Edits to a nanobody against a Ferrimonas transcriptional repressor

The target was the glycine cleavage system transcriptional repressor from Ferrimonas.

Target sequence: MNDLFVMSVEGPDRTGLLRKLAETTHAHGGKWLASKLSNLEGRFVALIKVEVPSENTSQLKELLVQNSEVTVTFYPCQPSTERRINAAFNIDANDRPGLVNDITQLLANHDINIEELDSHRLGLSDGQNLFTATLSVTMPPELDPAFIARELEGLHEQMAVNVIPTL

Starting nanobody, numbered sequentially like the target: QVQLQESGGGLVQAGGSLRLSCAASGTDYIISYMGWYRQAPGKEREFVAAISSLGLPFYADSVKGRFTISRDNAKNTVYLQMNSLKPEDTAVYYCAVILWIGGRPVSDQYWGQGTQVTVSS

The two are predicted to dock like this:
């Protein structure tokens, strides 16, 4: 019998930190079934779904939290049976106050969940800023990503949104 | 190494038009911006126009309504259509690009050698 859990990992962005956690997991018969990791400004965060033999779960968790280089927290798995589709967008805009808030509110009004957002501001030397982002979402299956892209473009006169083809 | 080749500069009378081109080569990276800056004698280089990879244009106030920027992503080429030219538009025009590397834009711009635009009164 196997147990499932999610662990949250946070720490400095250093080579080899995840390898130690993966080795400890493997040594206890565990597997990393899914993982999401981001690096930003010298920090990393990860969410990792772990499967491990039930007899090893407590020992594994004790060793994982003893790693002094990272912070580890454990959560139960909460699988979803809701049917949703994946979509992704590239967004360029002339940056303005409240733009990100308007994007997130539009998505929430359509019951669209943000799965990943990578955003950056690129300065022009005259004080203008390009807001640029890649946005990955899950959304109700009846919604058309092209419709959502047009709705997003309507948030600003200087905004362009393309649907990224899924492969 | 990205390489930028400008063309289209020259001498024109006030009220006339010119079209500048700049082709980028030597890179497989995505070009996040392509644009134009200019430098008149004795002045600092100033922003003119830029266009994002999605085709979103940006203009300095001094050129709005007179200049139009466009790009052809298949050719990695940016164009600047300059209409209603004035003597104060006289400058060396530099092509500039910013690349995406490692999932983020590189902070440094890459520059061409420039093309002279001279507008006579």
């Amino acid at each position: 019998m196997n147990d499932l859990f999610v662990m949250s990992v946070e720490g400095p962005d250093r080579t080899g930190l995840l390898r130690k956690l993966a080795e400890t997991t493997h040594a206890h018969g565990g597997k990393w079934l899914a993982s999401k990791l981001s690096n930003l400004e010298g920090r990393f965060v990860a969410l990792i779904k772990v499967e491990v033999p039930s007899e090893n779960t407590s020992q594994l968790k004790e060793l994982l939290v003893q790693n002094s280089e990272v912070t580890v927290t454990f959560y139960p798995c909460q699988p979803s049976t809701e049917r949703r589709i994946n979509a992704a967008f590239n967004i360029d805009a002339n940056d303005r106050p409240g733009l990100v808030n308007d994007i997130t509110q539009l998505l929430a009004n359509h019951d669209i969940n943000i799965e990943e957002l990578d955003s950056h501001r690129l300065g022009l030397s005259d004080g203008q800023n390009l807001f640029t982002a890649t946005l990955s979402v899950t959304m109700p299956p009846e919604l058309d990503p092209a419709f959502i892209a047009r709705e997003l473009e309507g948030l600003h006169e200087q905004m362009a949104v393309n649907v990224i083809p899924t492969l | 190494q990205v390489q930028l080749q400008e063309s289209g500069g020259g001498l024109v009378q006030a009220g006339g038009s010119l079209r500048l081109s700049c082709a980028a080569s030597g890179t497989d990276y995505i070009i996040s911006y392509m644009g134009w800056y200019r430098q008149a004698p004795g002045k600092e280089r100033e922003f003119v126009a830029a266009i994002s990879s999605l085709g979103l244009p940006f203009y300095a106030d001094s050129v709005k309504g007179r200049f139009t920027i466009s790009r052809d992503n298949a050719k990695n080429t940016v164009y600047l259509q300059m209409n209603s030219l004035k003597p104060e538009d006289t400058a060396v025009y530099y092509c500039a690009v910013i690349l995406w590397i490692g999932g983020r834009p590189v902070s440094d711009q890459y520059w061409g050698q420039g093309t002279q635009v001279t507008v006579s009164s």

All structures and effects on binding described here came from computational prediction, not from experiment.

The first trial put glutamine in place of the binder's Ser32, glutamate in place of Ser53 and tyrosine in place of Leu54. The serines had grazed target Leu122 and Asp92, respectively. Leu54 had nestled against target Asn90, Ile91, Asp92, Ala160 and Asn162, with a backbone hydrogen bond to Asp92. The variant ranked far lower than the starting design, which remained the reference, the best design so far. No reliable binding pose emerged, perhaps because tyrosine overfilled the leucine's site.

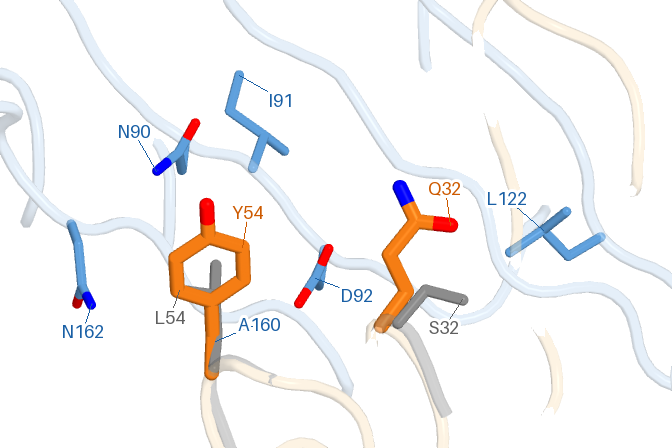
Tyr54 and Gln32 (orange; old side chains gray), laid onto the reference pose beside target Asn90, Asp92 and Leu122 (blue). Each close-up shows one of several predicted models, with close polar atoms joined by dashes; the discussion ignores those that don't recur across predictions.

The second trial put arginine in place of Ser32, proline in place of Leu56 and isoleucine in place of Pro57. Leu56, in CDR2, had rested on target Asp92, Ala93, Gln158 and Met159, while Ser32 skimmed target Leu122 and Pro57 target Gln158. The calculation strongly disfavored the combination and could not place it confidently. Moving the proline may have distorted the loop.

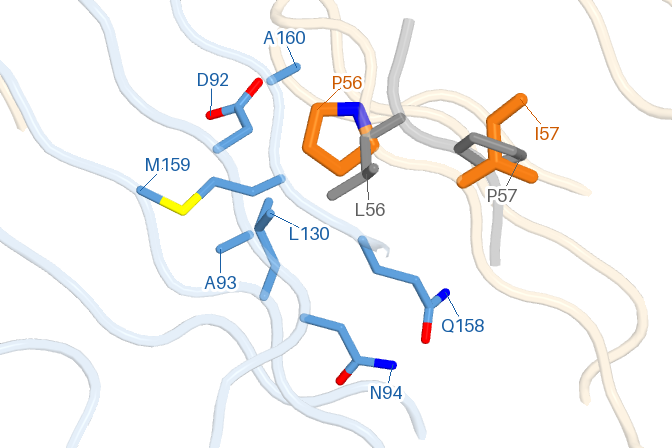
Pro56 and Ile57, laid onto the reference pose near target Asp92, Ala93, Gln158 and Met159.

In the third trial, aspartate stood in place of Ser52, a CDR2 residue hydrogen-bonded to target Asp92. This edit was predicted to weaken binding greatly. No dependable complex formed, probably because a hydroxyl donor had given way to a carboxylate that repelled the target's own.

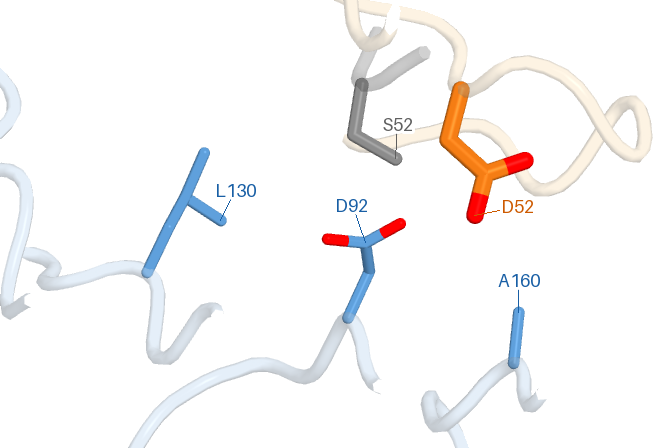
Aspartate in place of Ser52, with target Asp92, Leu130 and Ala160.

The fourth trial combined lysine in place of Pro57 with two CDR3 edits, leucine in place of Pro105 and phenylalanine in place of Gln109. Pro57 had brushed target Gln158, Pro105 had lain against target His120 and Leu122, and Gln109 had lacked a steady partner. The variant ranked higher and became the reference. Lys57 made a backbone hydrogen bond to target Gln158, Leu105 touched target His120, and Phe109 met target Leu122. In the framework, Tyr37 gained a hydrogen bond to the backbone of target Leu124, and Phe47 reached target Ser125. Tyr33 lost target Leu130, and Trp100 lost target Thr132. The backbone NH freed by removing Pro57 and the new nonpolar contact could both have helped, but no edit was tested alone.

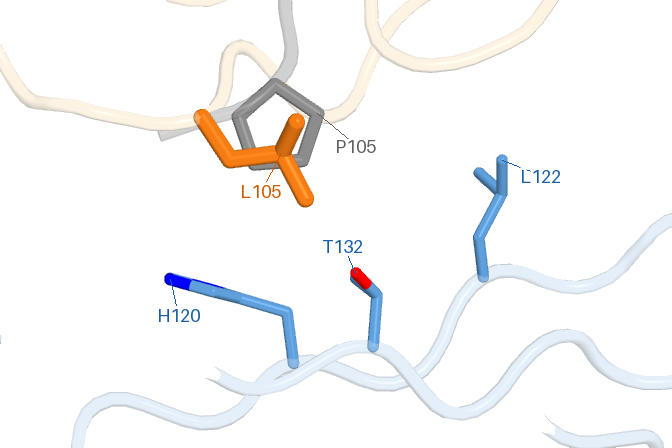
Leucine in place of Pro105, with target His120, Leu122 and Thr132.

Next came phenylalanine in place of Tyr33, serine in place of Leu56 and tryptophan in place of Phe58. Tyr33 had contacted target Leu122 and Leu124; Leu56, target Asp92, Ala93 and Gln158; and Phe58, target Asn94, Leu124 and Leu130. These edits were expected to reduce affinity sharply. The pose became uncertain, possibly because serine covered too little surface or tryptophan needed too much room.

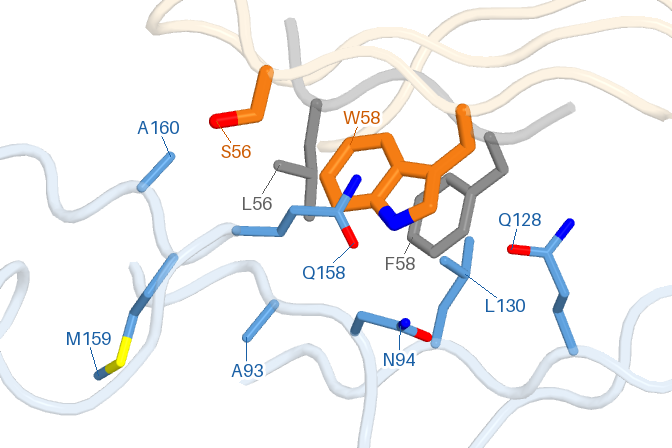
Trp58 and Ser56 near target Ala93, Asn94, Leu130 and Gln158.

The sixth trial put alanine in place of Ser53, which had only grazed target Asp92. Predicted binding was essentially unchanged, and the edit was not kept. Alanine made the same faint contact, suggesting that the hydroxyl contributed little.

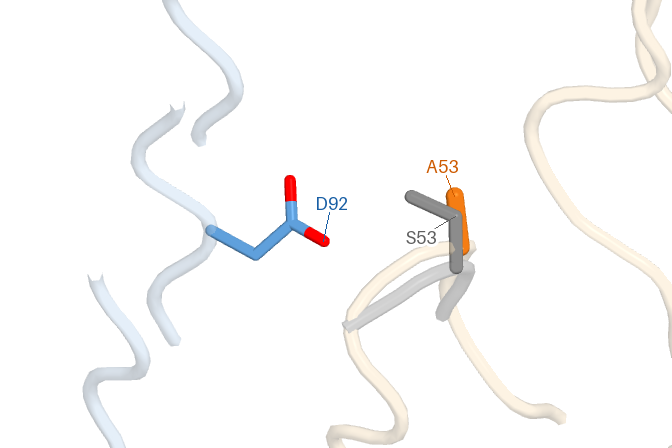
Alanine in place of Ser53, beside target Asp92.

The seventh trial put serine in place of Leu54, lysine in place of Leu56 and glutamate in place of Lys57. The leucines had covered the surface around target Asp92, and Lys57 had bonded through its backbone to target Gln158. The variant ranked far lower and had no trustworthy pose. Trading two nonpolar side chains for polar ones probably stripped CDR2 of much of its packing.

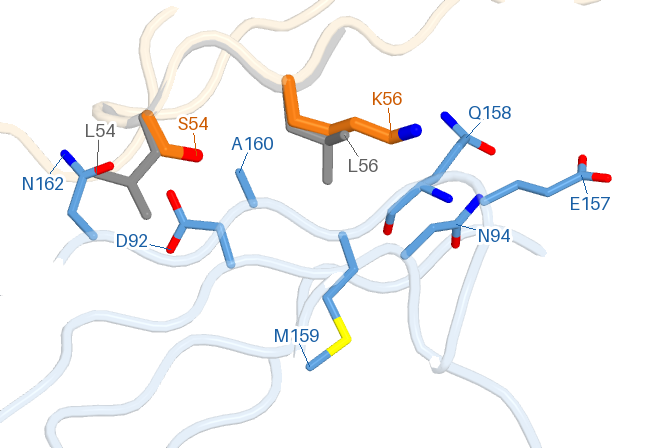
Ser54 and Lys56, laid onto the reference pose near target Asp92, Gln158, Ala160 and Asn162.

In the eighth trial, the sole edit was tyrosine in place of Leu54, which had spanned the target strands bearing Asp92 and Ala160. It was predicted to diminish binding severely, and the binder could not be placed reliably. This edit alone could thus account for the first trial's result, most likely because the long, flat side chain fitted poorly where branched leucine had sat.

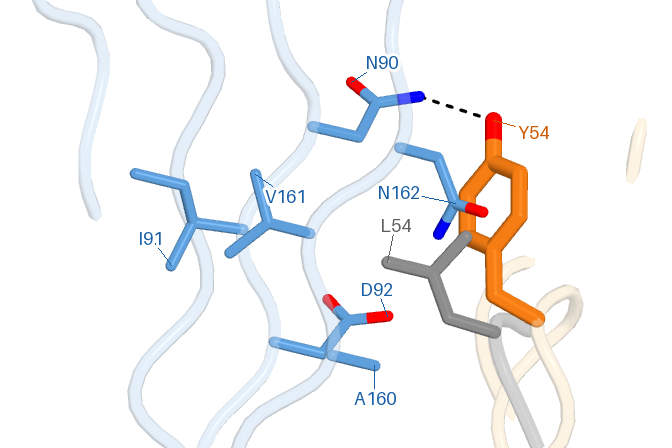
Tyrosine in place of Leu54, with target Asn90, Asp92, Ala160 and Asn162.

The ninth trial put glycine in place of Leu54, lysine in place of Tyr59 and aspartate in place of Gly103. Leu54 had occupied its site beside target Asp92, Tyr59 had made a backbone hydrogen bond to target Gln128, and Gly103 had made no lasting contact. The set was heavily disfavored by the calculation, with no convincing complex. Glycine presumably left the leucine's site empty, although the other edits may have contributed.

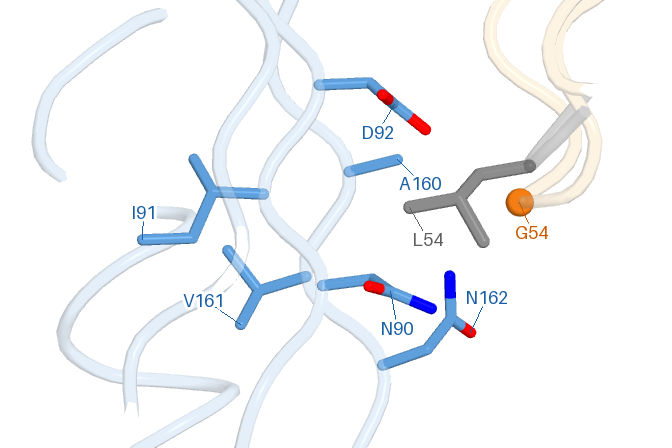
Glycine in place of Leu54, with target Asn90, Asp92, Ala160 and Asn162.

The tenth trial introduced threonine in place of Ser52, tyrosine in place of Phe58 and valine in place of Ser107. Ser52 had bonded to target Asp92, Phe58 had covered target Asn94, Leu124 and Leu130, and Ser107 had skimmed target Leu122. The edits were predicted to weaken binding. Thr52 kept the bond and touched target Leu130, Tyr58 added hydrogen bonds to the backbone of target Ala93 and Asn94, Val107 met target His120, and Arg104 bonded to the backbone of target Asn39. However, Tyr37 lost its hydrogen bond to target Leu124, as did Leu54 to target Asp92. The larger side chains may have shifted the binder, costing more than the new contacts supplied.

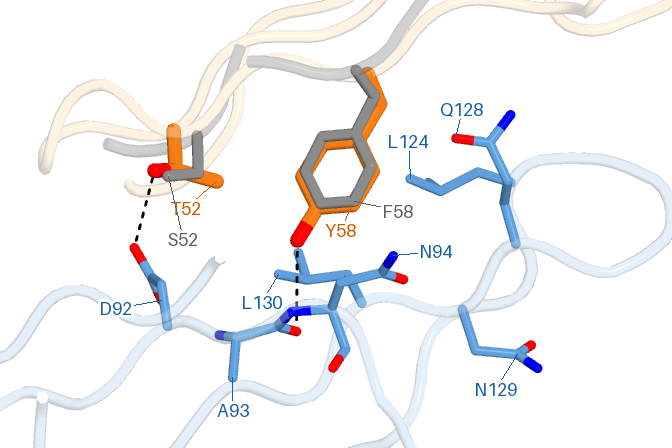
Tyr58 and Thr52 near target Asp92, Ala93, Asn94 and Leu130.

The eleventh trial put methionine in place of Phe58, serine in place of Ile98 and arginine in place of Ser107. Phe58 had lain on target Asn94, Leu124 and Leu130, while in CDR3 Ile98 had pressed on target Leu122 and Ser107 had brushed it. This variant ranked far lower. Met58 no longer reached target Leu130, and Ser98 and Arg107 hardly met target Leu122. The backbone hydrogen bonds of binder Leu54 and Tyr59 also vanished, suggesting that poorer nonpolar packing had loosened the interface.

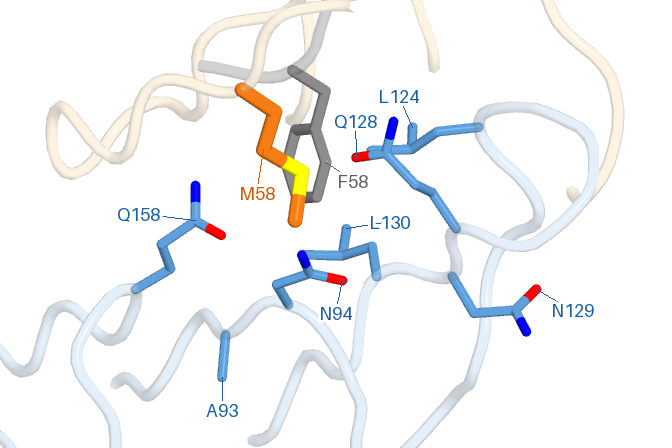
Methionine in place of Phe58, with target Asn94, Leu124 and Leu130.

The twelfth trial put glutamate in place of Ser107, at the edge of target Leu122. Expected affinity stayed about level, and the reference was retained. Glutamate lay more fully against that leucine, probably through its methylene groups, without evident benefit.

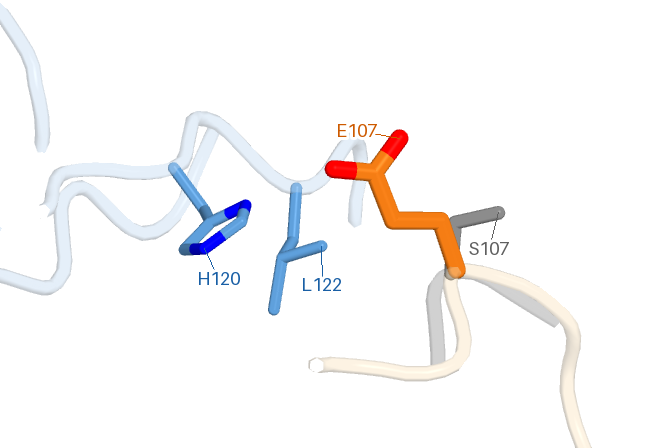
Glutamate in place of Ser107, with target His120 and Leu122.

In the thirteenth trial, histidine stood in place of Gly103, a CDR3 residue without a steady target partner. The calculation showed no real preference, and the edit was dropped. Histidine also found no partner and presumably faced solvent.

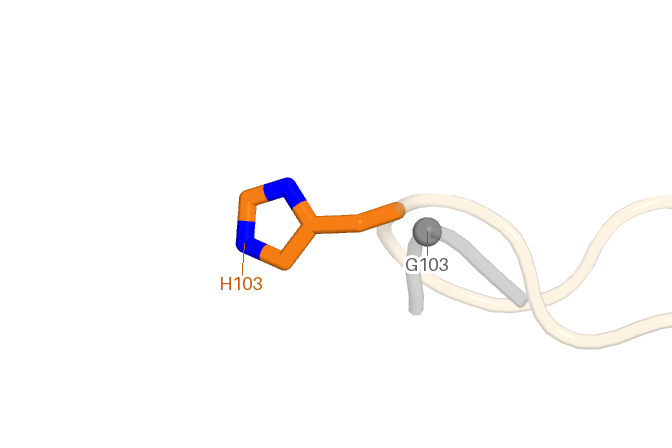
Histidine in place of Gly103, with no target residue near enough to draw.

The fourteenth trial put lysine in place of both Ser53 and Leu54, and glutamine in place of Ile98. Ser53 had grazed target Asp92, Leu54 had filled the adjoining site, and Ile98 had touched target Leu122. The edits were expected to reduce affinity greatly, and no credible pose remained. The cost of burying a charge at position 54 was one plausible cause.

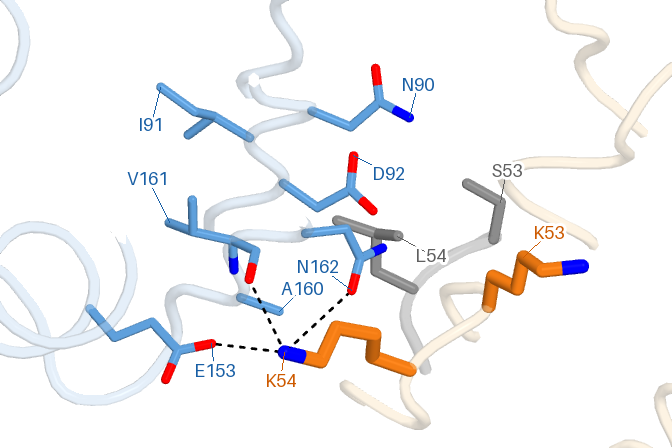
Lys54 and Lys53 near target Asn90, Asp92, Glu153 and Ala160.

The fifteenth trial put leucine in place of Tyr33, the CDR1 residue lying against target Leu122 and Leu124. The edit was predicted to boost binding and was carried into the reference. Leu33 made only light contact with target Leu124 and Leu130, so the contacts did not explain the gain. A smaller side chain may have let its neighbors settle more comfortably.

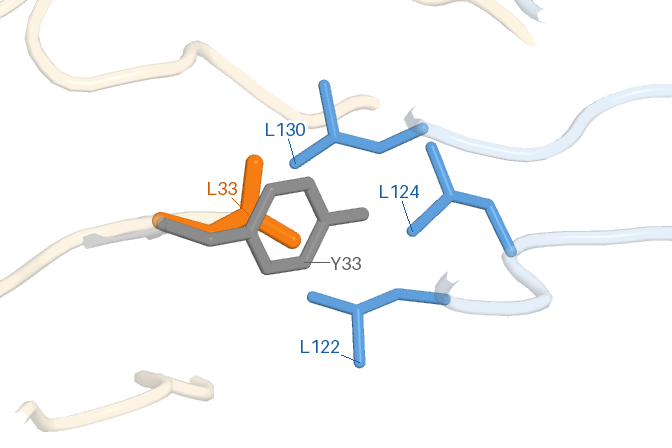
Leucine in place of Tyr33, with target Leu122, Leu124 and Leu130.

The sixteenth trial put leucine in place of Ser52, threonine in place of Ser53 and tyrosine in place of Leu56. All three had touched target Asp92, Ser52 through a hydrogen bond, and Leu56 had also reached target Ala93 and Gln158. The calculation strongly disfavored the variant and left its placement unresolved. Leucine could not supply the serine's hydrogen bond, and the added bulk probably crowded the loop.

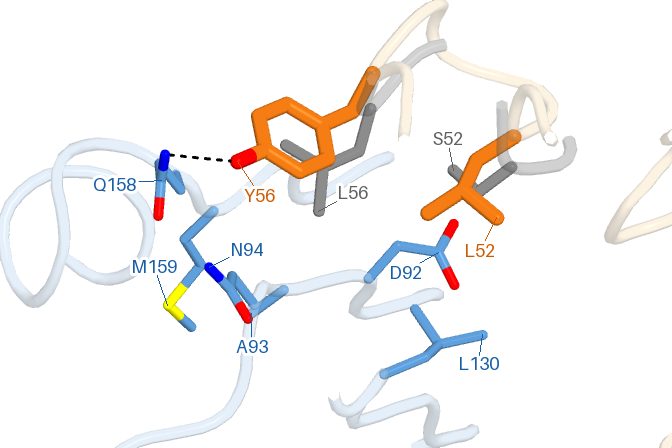
Tyr56 and Leu52 near target Asp92, Ala93, Leu130 and Gln158.

The seventeenth trial put alanine in place of both Ser32 and Ser53, and glutamate in place of Ser107. Ser32 by then had no steady contact, while Ser53 skimmed target Asp92 and Ser107 target Leu122. The variant ranked higher and became the reference. Ala32 grazed target Leu130, Ala53 stayed just in touch with target Asp92, and Glu107 rested on target Leu122, while Leu56 lost contact with target Asp92. Ala53 and Glu107 had each been neutral in an earlier reference, so the gain may have come from Ala32, from the combination or from the presence of Leu33.

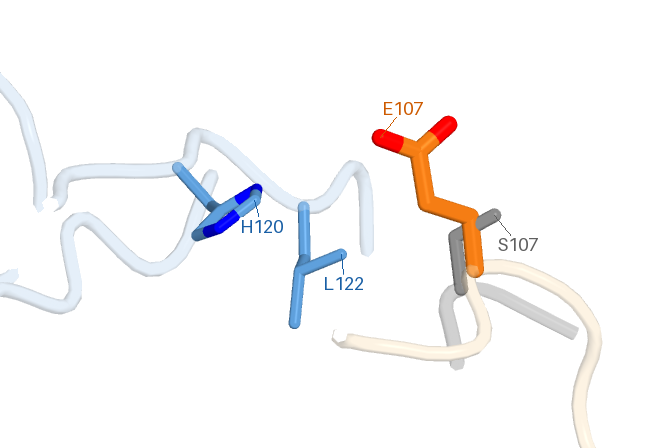
Glutamate in place of Ser107, beside target His120 and Leu122.

That design was the best overall and ranked far higher than the start, with a confidently predicted interface. It carried Ala32, Leu33, Ala53, Lys57, Leu105, Glu107 and Phe109.

Final sequence: QVQLQESGGGLVQAGGSLRLSCAASGTDYIIALMGWYRQAPGKEREFVAAISALGLKFYADSVKGRFTISRDNAKNTVYLQMNSLKPEDTAVYYCAVILWIGGRLVEDFYWGQGTQVTVSS

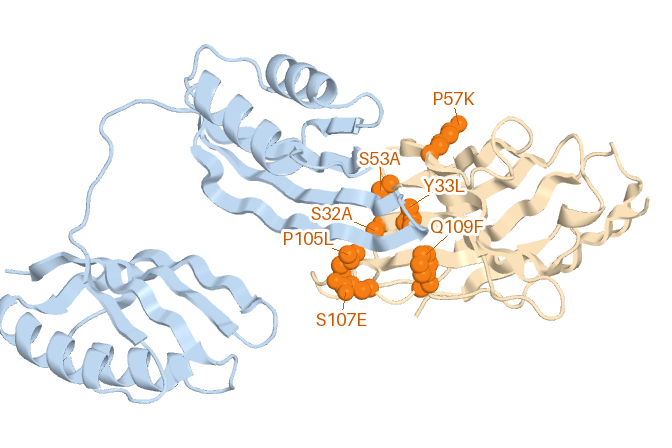
The final complex, with the target pale blue, the binder pale orange and side chains that differ from the start as orange spheres.

The predictions favored a binder whose CDR2 fitted closely around target Asp92. This meant a small hydrogen-bond donor at position 52, leucine at 54 between target Asn90 and Ala160, leucine at 56 against target Ala93 and Gln158, and phenylalanine at 58 over target Asn94, Leu124 and Leu130. Single edits showed the sensitivity of positions 52 and 54, whereas evidence for 56 and 58 came only from combinations. Hydrogen bonds involving the backbone tied binder Tyr37, Leu54, Lys57 and Tyr59 to target Leu124, Asp92, Gln158 and Gln128, respectively.

Along target His120, Leu122 and Leu124, the favored design offered mostly nonpolar cover from binder Phe47, Ile98, Trp100 and Leu105, joined by Glu107, with leucine preferred to tyrosine at position 33. Binder positions 53, 103 and 107 tolerated the single edits tried. The predictions argued against an acid at position 52, replacing Leu54, making the nonpolar contacts polar, and adding contacts at the expense of existing backbone hydrogen bonds.